A binder for this site on bacterial serine acetyltransferase, an enzyme of cysteine biosynthesis, has to recognize a chemically mixed surface. The site is mostly loops, where nonpolar side chains lie among charged groups and exposed backbone, and any polar group that gets covered gives up water and needs compensation. All structures and binding outcomes described here come from computation, and none has been measured.

The target sequence is: MINAIHFYRIARWLYLHHIPILPKFIQLVIFIVYNCNIPYKANIGKGSFFNHAGMGVLINPHVSIGENTKIGNNCSIVGQGPYKNAPIIGNHVYIGPGAVIQGPVVIDDNVIIAPNCVVTKSVPQYAIVAGVPAKIIGDVRKLDYDIFKNESWNDNIHPYLENQEIH

The starting design, a helical minibinder of 83 residues, is: MDLERLREELRKEYEKVRRAYRELIESPEYREYYGPLDPPPGTEAYEVYQKAKELRELLNELSDLMFEVDELRERVEALERRS

Predicted starting complex, target first:
């Protein structure tokens, strides 16, 4: 399945070039196909990506997300109305599935947000946060693995060229 | 100034503005008066947030431009080799 980020990039490009209607239509298509709301008005940096194609993701149109950030399925990244602000999320952030990031908060670079975590306060660089409400439980630099390269076994079914061979 | 240096300066400015926004919204004064609410228009936090958004957009546009320039450079170099 094509990742919703690609359709978002097209809609965003059209929006920035002042093409009317089409960005909204693409956002509607993303909503229908992926059961998610990824608005073209949100600013998502290069290299950022939705795990599981973006299914169930809800993003406020005023959100800013940096580069190379992974966003888990069923995440909510929202402001706290009525004003036009939303969370600012940095570079190289891993947002676990089902996480909620709400209100005026900054998620700094190189943060891991655990699955189903509820974040209502800003998170400093390199923190690992979990729980409801979120608490710092660790430091990314102390991990002995790279969570961005650790894909699920079910998602890594691509046949590689090395089959092949032959005896 | 080349494009890579411009991007680095813009990135540093974005990080400064983002950090300033964090400090504003995490301050005791903000948390006391606004609680969990997003900053209203007319506050310093709102203005800093808007600046952060603008810088993020500029960074994205600059990154796209730099990619296009690098692609063109490689095509020119390939054509020069074909003589």

Each design alters the running best, initially this starting sequence, and is compared with it. Swaps are always in the binder.

The first swap is Asp38Asn, in a loop where the aspartate hydrogen-bonds to the backbone of target Gln80 and rests against Tyr83 and Asn85. If it is introduced, the predicted verdict for binding is little change, and the start remains the running best. Asn38 bonds instead to the backbone of Tyr83 and Asn85, apparently an even trade.

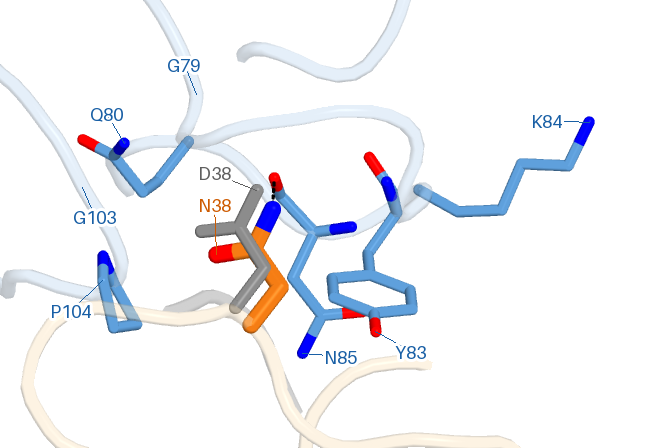
Asp38Asn near target Gln80, Tyr83 and Asn85, with the old side chain gray, the new one orange and target residues blue. Each close-up shows one of several predicted models, with close polar atoms joined by dashes; a bond that most other predictions lack is treated as absent in the text.

Arg18Tyr replaces a first-helix arginine that lies against target Ile88 and Val106 and forms salt bridges with Asp108 and Asp109. Assuming the binder acquires it, the complex is predicted to be less stable, so Arg18 stays. No reliable binding arrangement emerges. Arginine probably suits this spot because its hydrocarbon stem covers nonpolar residues while its tip pairs with acids, and tyrosine lacks that charge.

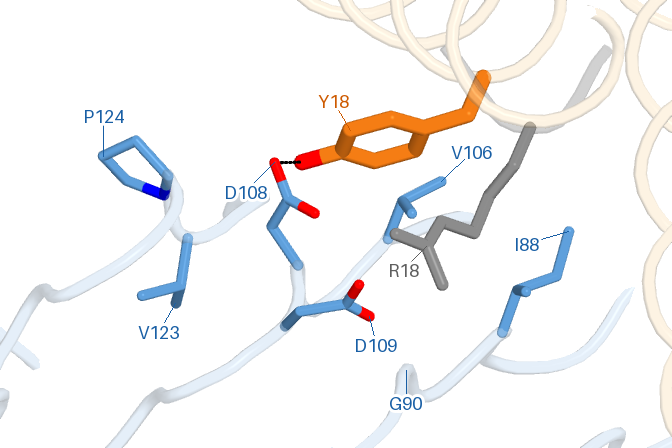
Arg18Tyr with target Ile88, Val106, Asp108 and Asp109.

In the third helix, Tyr49Asn shortens a residue that hydrogen-bonds to the backbone of target His62 and Ala86 and leans on Asn85 and Ile88. With this variant, binding is expected to increase greatly, and it becomes the running best. Asn49 has no lasting contact, but the binder settles differently. Its Arg7 pairs with target Glu67, while its Arg31 and Arg56 reach the backbone of Pro104 and His62, respectively. Binder Lys53 releases His62, and Arg56 leaves Glu67. The tyrosine, despite its contacts, may have obstructed a better overall fit.

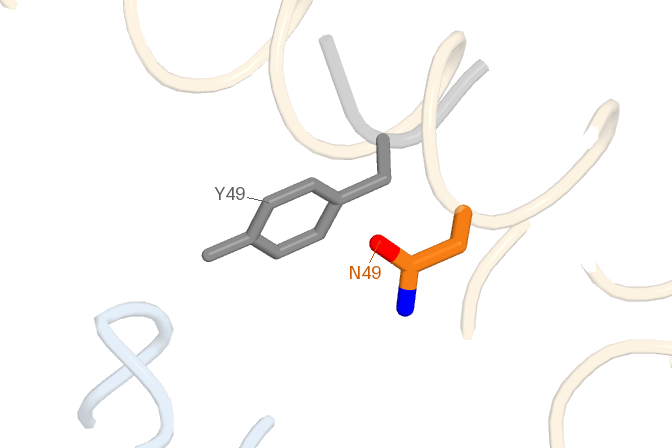
Tyr49Asn, with the old binder superimposed on the new pose.

Arg11Trp changes a first-helix residue that has no steady partner on the target. The model suggests that this swap greatly loosens binding, and it is dropped. The variant cannot be placed with confidence. Lost contacts at this position do not explain the result, though a large, rigid ring may be hard to accommodate.

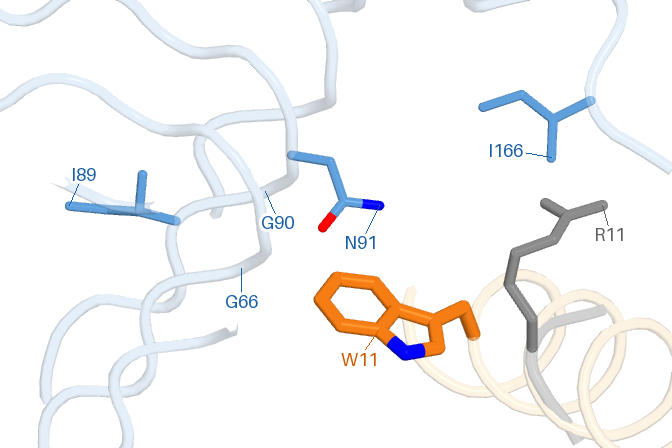
Arg11Trp overlaid on the earlier design's pose, near target Gly66, Gly90 and Asn91.

Arg31Ser, in the second helix, removes a side chain that hydrogen-bonds to the backbone of target Pro104. If it is made, the computed verdict is about the same binding, and the running best stands. Ser31 makes no persistent contact, and binder Glu26 loses its hydrogen bonds to target Ser122. A new salt bridge from binder Asp38 to target Lys84 may offset such losses.

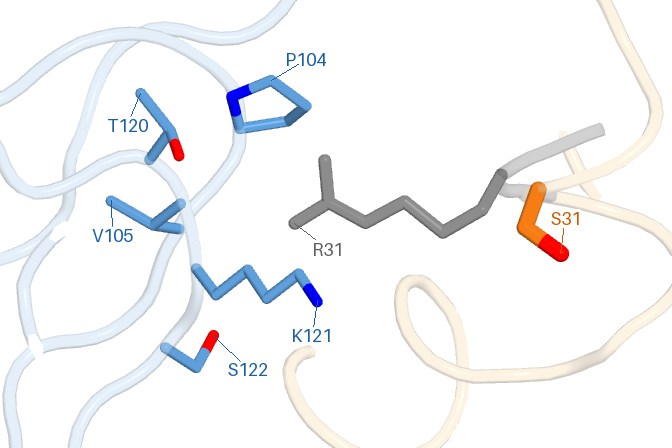
Arg31Ser with target Pro104, Val105 and Ser122.

Arg56Glu reverses a charge in the third helix, where the arginine now hydrogen-bonds to the backbone of target His62 and Ala86 and lies against Ile88. Should the binder acquire it, the modeled complex will be far less stable, so Arg56 is retained. No dependable docking is found. Backbone carbonyls need hydrogen-bond donors, and glutamate's inability to supply them is a likely cause.

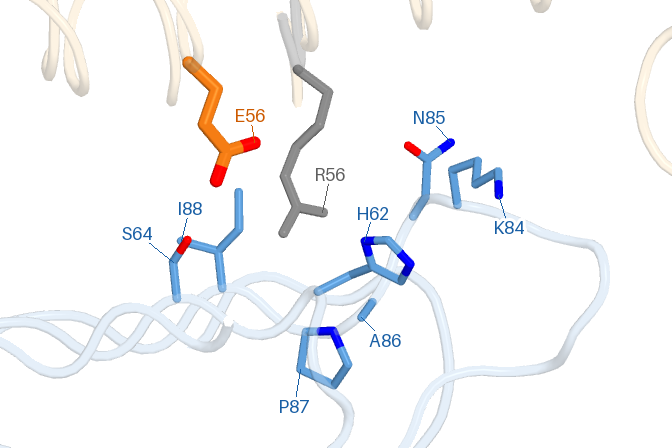
Arg56Glu overlaid on the earlier design's pose, beside target His62, Ala86 and Ile88.

Glu8Asp trims a methylene from a first-helix residue with no regular target contact. For this variant, binding is expected to decrease sharply, and the swap is set aside. Asp8 also lacks a partner, yet the binder shifts: its Arg7 leaves target Glu67, and its Arg56 loses the backbone of His62 and Ala86. Local contacts offer no explanation, although aspartate's lower helix propensity could contribute.

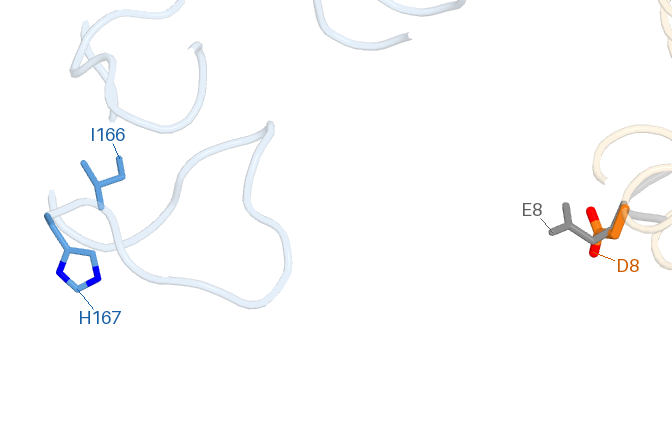
Glu8Asp with target Ile166 and His167.

The next design combines Glu15Lys and Tyr34Ala. Glu15, in the first helix, sits near the like charge of target Asp109, while Tyr34, in a loop, rests on target Pro104. The modeled complex suggests that the pair tightens binding, and both swaps enter the running best. Lys15 forms a salt bridge with Asp109, Ala34 grazes target Pro82, and binder Arg31 and Asp38 gain bonds to target Tyr83 and Lys84, respectively. Turning repulsion into attraction is a plausible reason, but neither swap is tested alone.

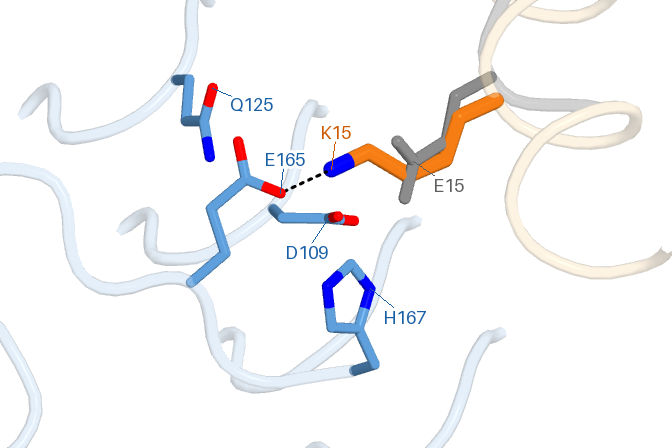
Glu15Lys with target Asp109, Gln125 and Glu165.

Tyr21Phe takes the hydroxyl from a first-helix ring that covers target Asn85, Ile88 and Val106. If it is introduced, the prediction is essentially unchanged binding, and Tyr21 stays. Phenylalanine covers the same residues, which suggests that the ring does the work.

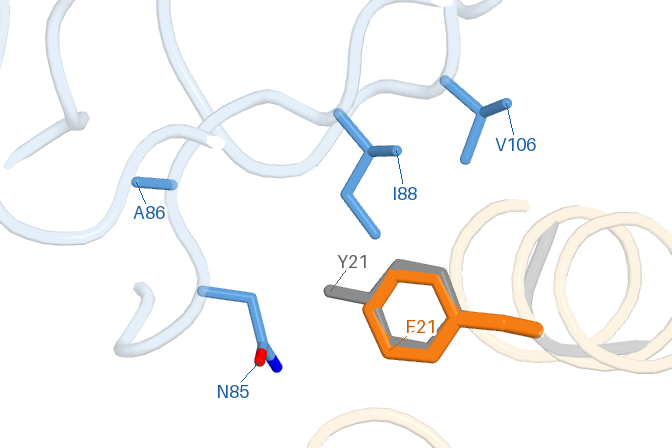
Tyr21Phe with target Asn85, Ile88 and Val106.

Arg11Glu and Arg56Ile come together. In the running best, Arg11 now has a salt bridge to target Glu67, and Arg56 still holds the backbone of His62 and Ala86. Assuming the binder takes both, the complex is predicted to be less stable, and neither is kept. Glu11 hydrogen-bonds to target Asn91 but faces the like charge of Glu67, while Ile56 only brushes Asn85 and Ile88. Repulsion, lost backbone bonds or both could be responsible.

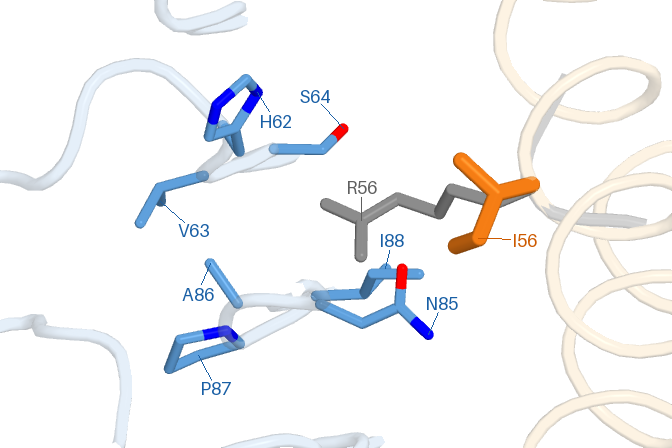
Arg56Ile with target His62, Asn85, Ala86 and Ile88.

Arg11Met puts a neutral chain in place of the same arginine that pairs with target Glu67. Once this variant is considered, binding is expected to increase, and it becomes the running best. Met11 lies against Glu67, and binder Asp70 meets target Lys46, although binder Arg7 also nears that positive charge. Given the tryptophan and glutamate designs, a flexible, uncharged chain may fit best here, perhaps because Arg7 already offers Glu67 a countercharge.

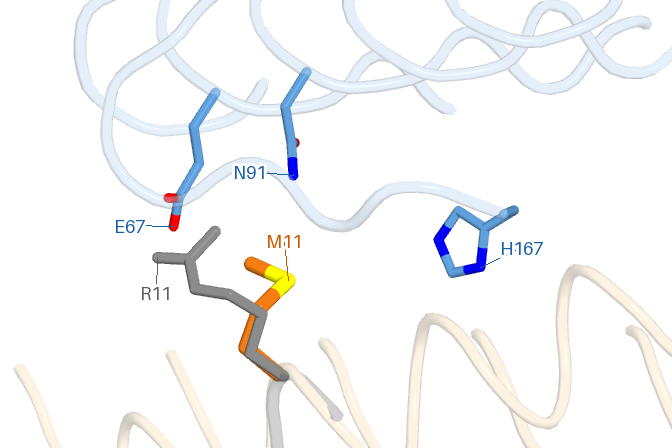
Arg11Met with target Glu67, Asn91 and His167.

Arg56Met makes the same substitution at the arginine that touches target Ile88 and bonds to the backbone of His62 and Ala86. Modeling suggests that it loosens binding greatly, and the running best is unchanged. The binder finds no convincing placement. Methionine approximates arginine's stem but, like glutamate and isoleucine, lacks the donor groups that this position appears to need.

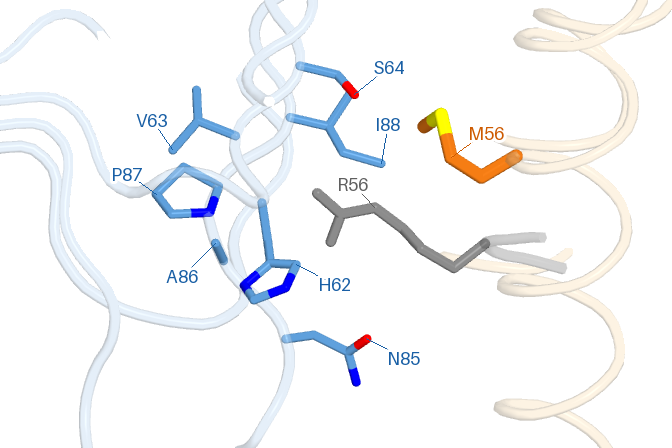
Arg56Met overlaid on the earlier design's pose, near target His62, Ala86 and Ile88.

Leu37Pro alters a loop residue with no sustained target contact. If proline is introduced, the predicted verdict is no real change in binding, so Leu37 remains. Pro37 rests against target Pro82, but this added contact seems to be worth little.

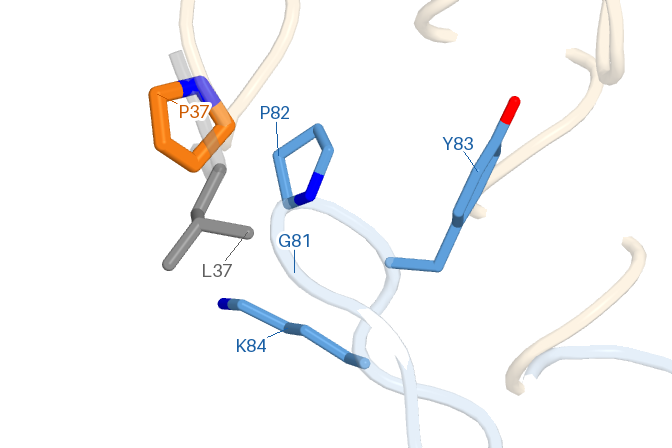
Leu37Pro with target Pro82, Tyr83 and Lys84.

Asp64Asn neutralizes a third-helix residue that only skims target Arg12 and Leu16. Assuming the binder acquires it, the computed complex will be about as stable as before, and the swap is not carried forward. Asn64 makes the same faint contacts, while binder Asp70 no longer rests on target Lys46. The charge at position 64 is probably too loosely engaged to matter.

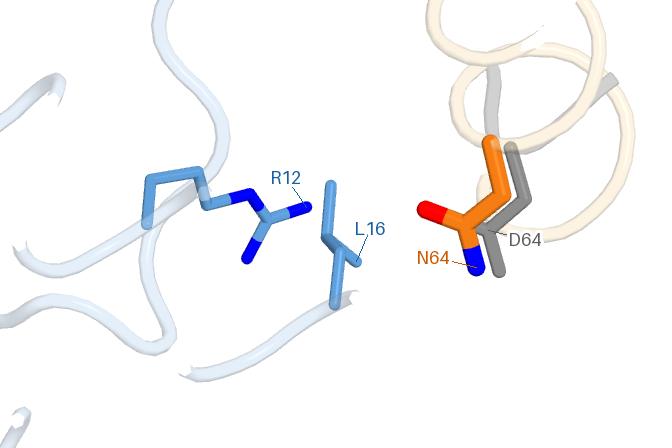
Asp64Asn with target Arg12 and Leu16.

One turn along that helix, Phe67Lys replaces a ring nestled against Trp13, Leu16 and His17 on a target helix. In this variant, binding is expected to fall far below that of the running best, which keeps Phe67. Lys67 finds no steady partner and the binder moves, its Tyr21 leaving target Asn85 and its Glu26 leaving the backbone of Ser122. A charged, flexible chain is presumably poor cover for this largely nonpolar patch.

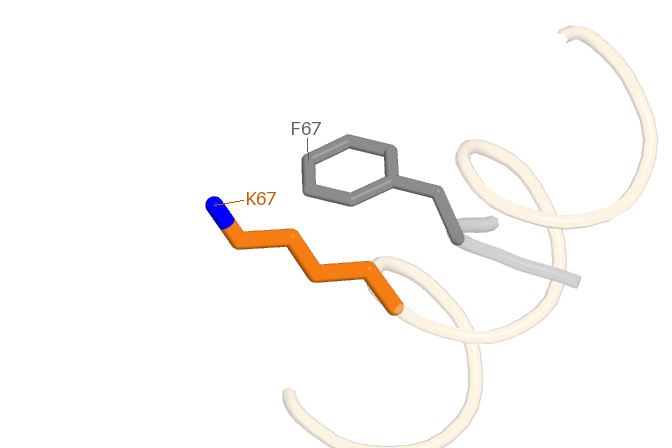
Phe67Lys, with the old binder superimposed on the new pose.

Glu26Asp shortens a first-helix residue that touches target Ser122 and hydrogen-bonds to both its side chain and its backbone. The modeled complex suggests that binding hardly changes, and Glu26 stays. Asp26 keeps the side-chain bond, and binder Arg22 gains contact with target Pro124, which may make up for the shorter reach.

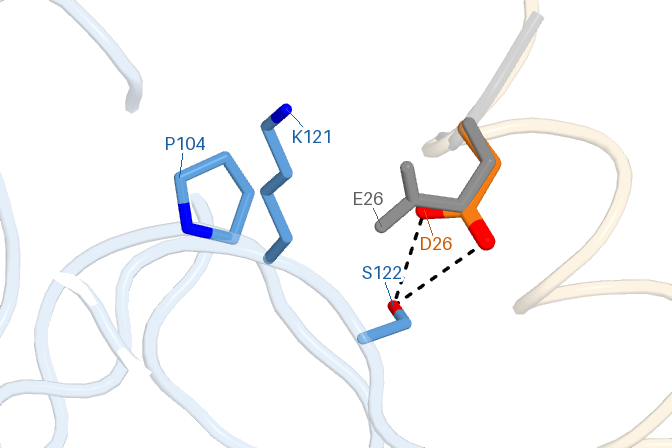
Glu26Asp with target Lys121 and Ser122.

Next to it, Ile25Val trims a side chain that sits against target Pro104 and Val105. If this swap is made, the predicted verdict is comparable binding, and the running best holds. Val25 retains only Pro104, while binder Ala34 picks up target Tyr83. A slightly smaller nonpolar group appears sufficient.

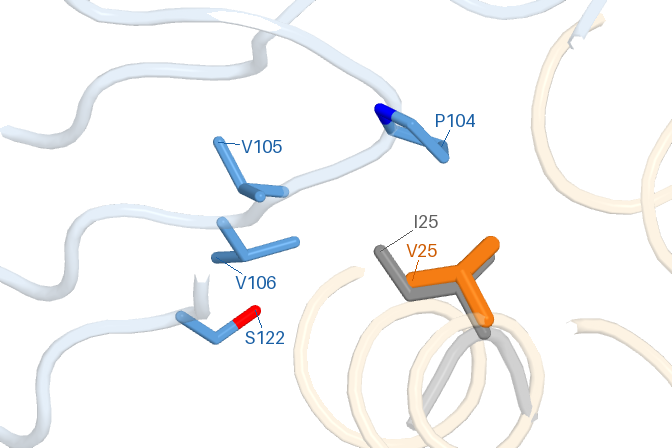
Ile25Val with target Pro104, Val105 and Val106.

Phe67Gln substitutes a neutral amide for the ring that covers target Trp13, Leu16 and His17. Assuming the binder acquires it, the complex is predicted to be far less stable, and the swap is dropped. No trustworthy binding geometry results. Since glutamine and lysine both fare poorly, the likely cause is loss of the nonpolar ring more than added charge.

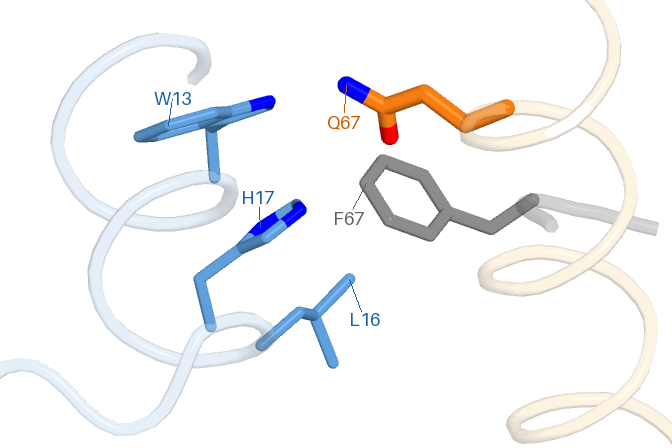
Phe67Gln overlaid on the earlier design's pose, beside target Trp13, Leu16 and His17.

The best design overall carries Arg11Met, Glu15Lys, Tyr34Ala and Tyr49Asn. It is predicted to bind far better than the start, and its interface is modeled with confidence.

Its sequence is: MDLERLREELMKEYKKVRRAYRELIESPEYREYAGPLDPPPGTEAYEVNQKAKELRELLNELSDLMFEVDELRERVEALERRS

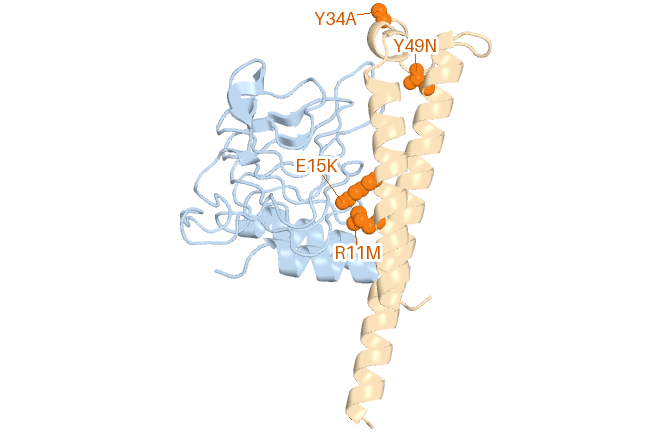
The final complex, with the target pale blue, the binder pale orange and the side chains that differ from the start as orange spheres.

The predictions favor a binder that matches each part of this surface separately. Binder position 67 calls for a nonpolar ring against target Trp13, Leu16 and His17. Position 56 calls for arginine, a long hydrogen-bond donor, at the backbone of His62 and Ala86. Position 18 favors arginine to span nonpolar Ile88 and Val106 and acidic Asp108 and Asp109. Around these, the models prefer methionine at binder position 11, the smaller asparagine over tyrosine at 49, and lysine at 15 together with alanine at 34. They tolerate conservative swaps at 21, 25, 26, 38 and 64, as well as serine at 31 and proline at 37.

The same predictions argue against polar replacements at 67, side chains without donors at 56, tyrosine at 18, tryptophan and possibly glutamate at 11, and aspartate at 8. A residue's own contacts are an incomplete guide here, since the modeled effect of a swap can depend on how the whole binder settles against the target.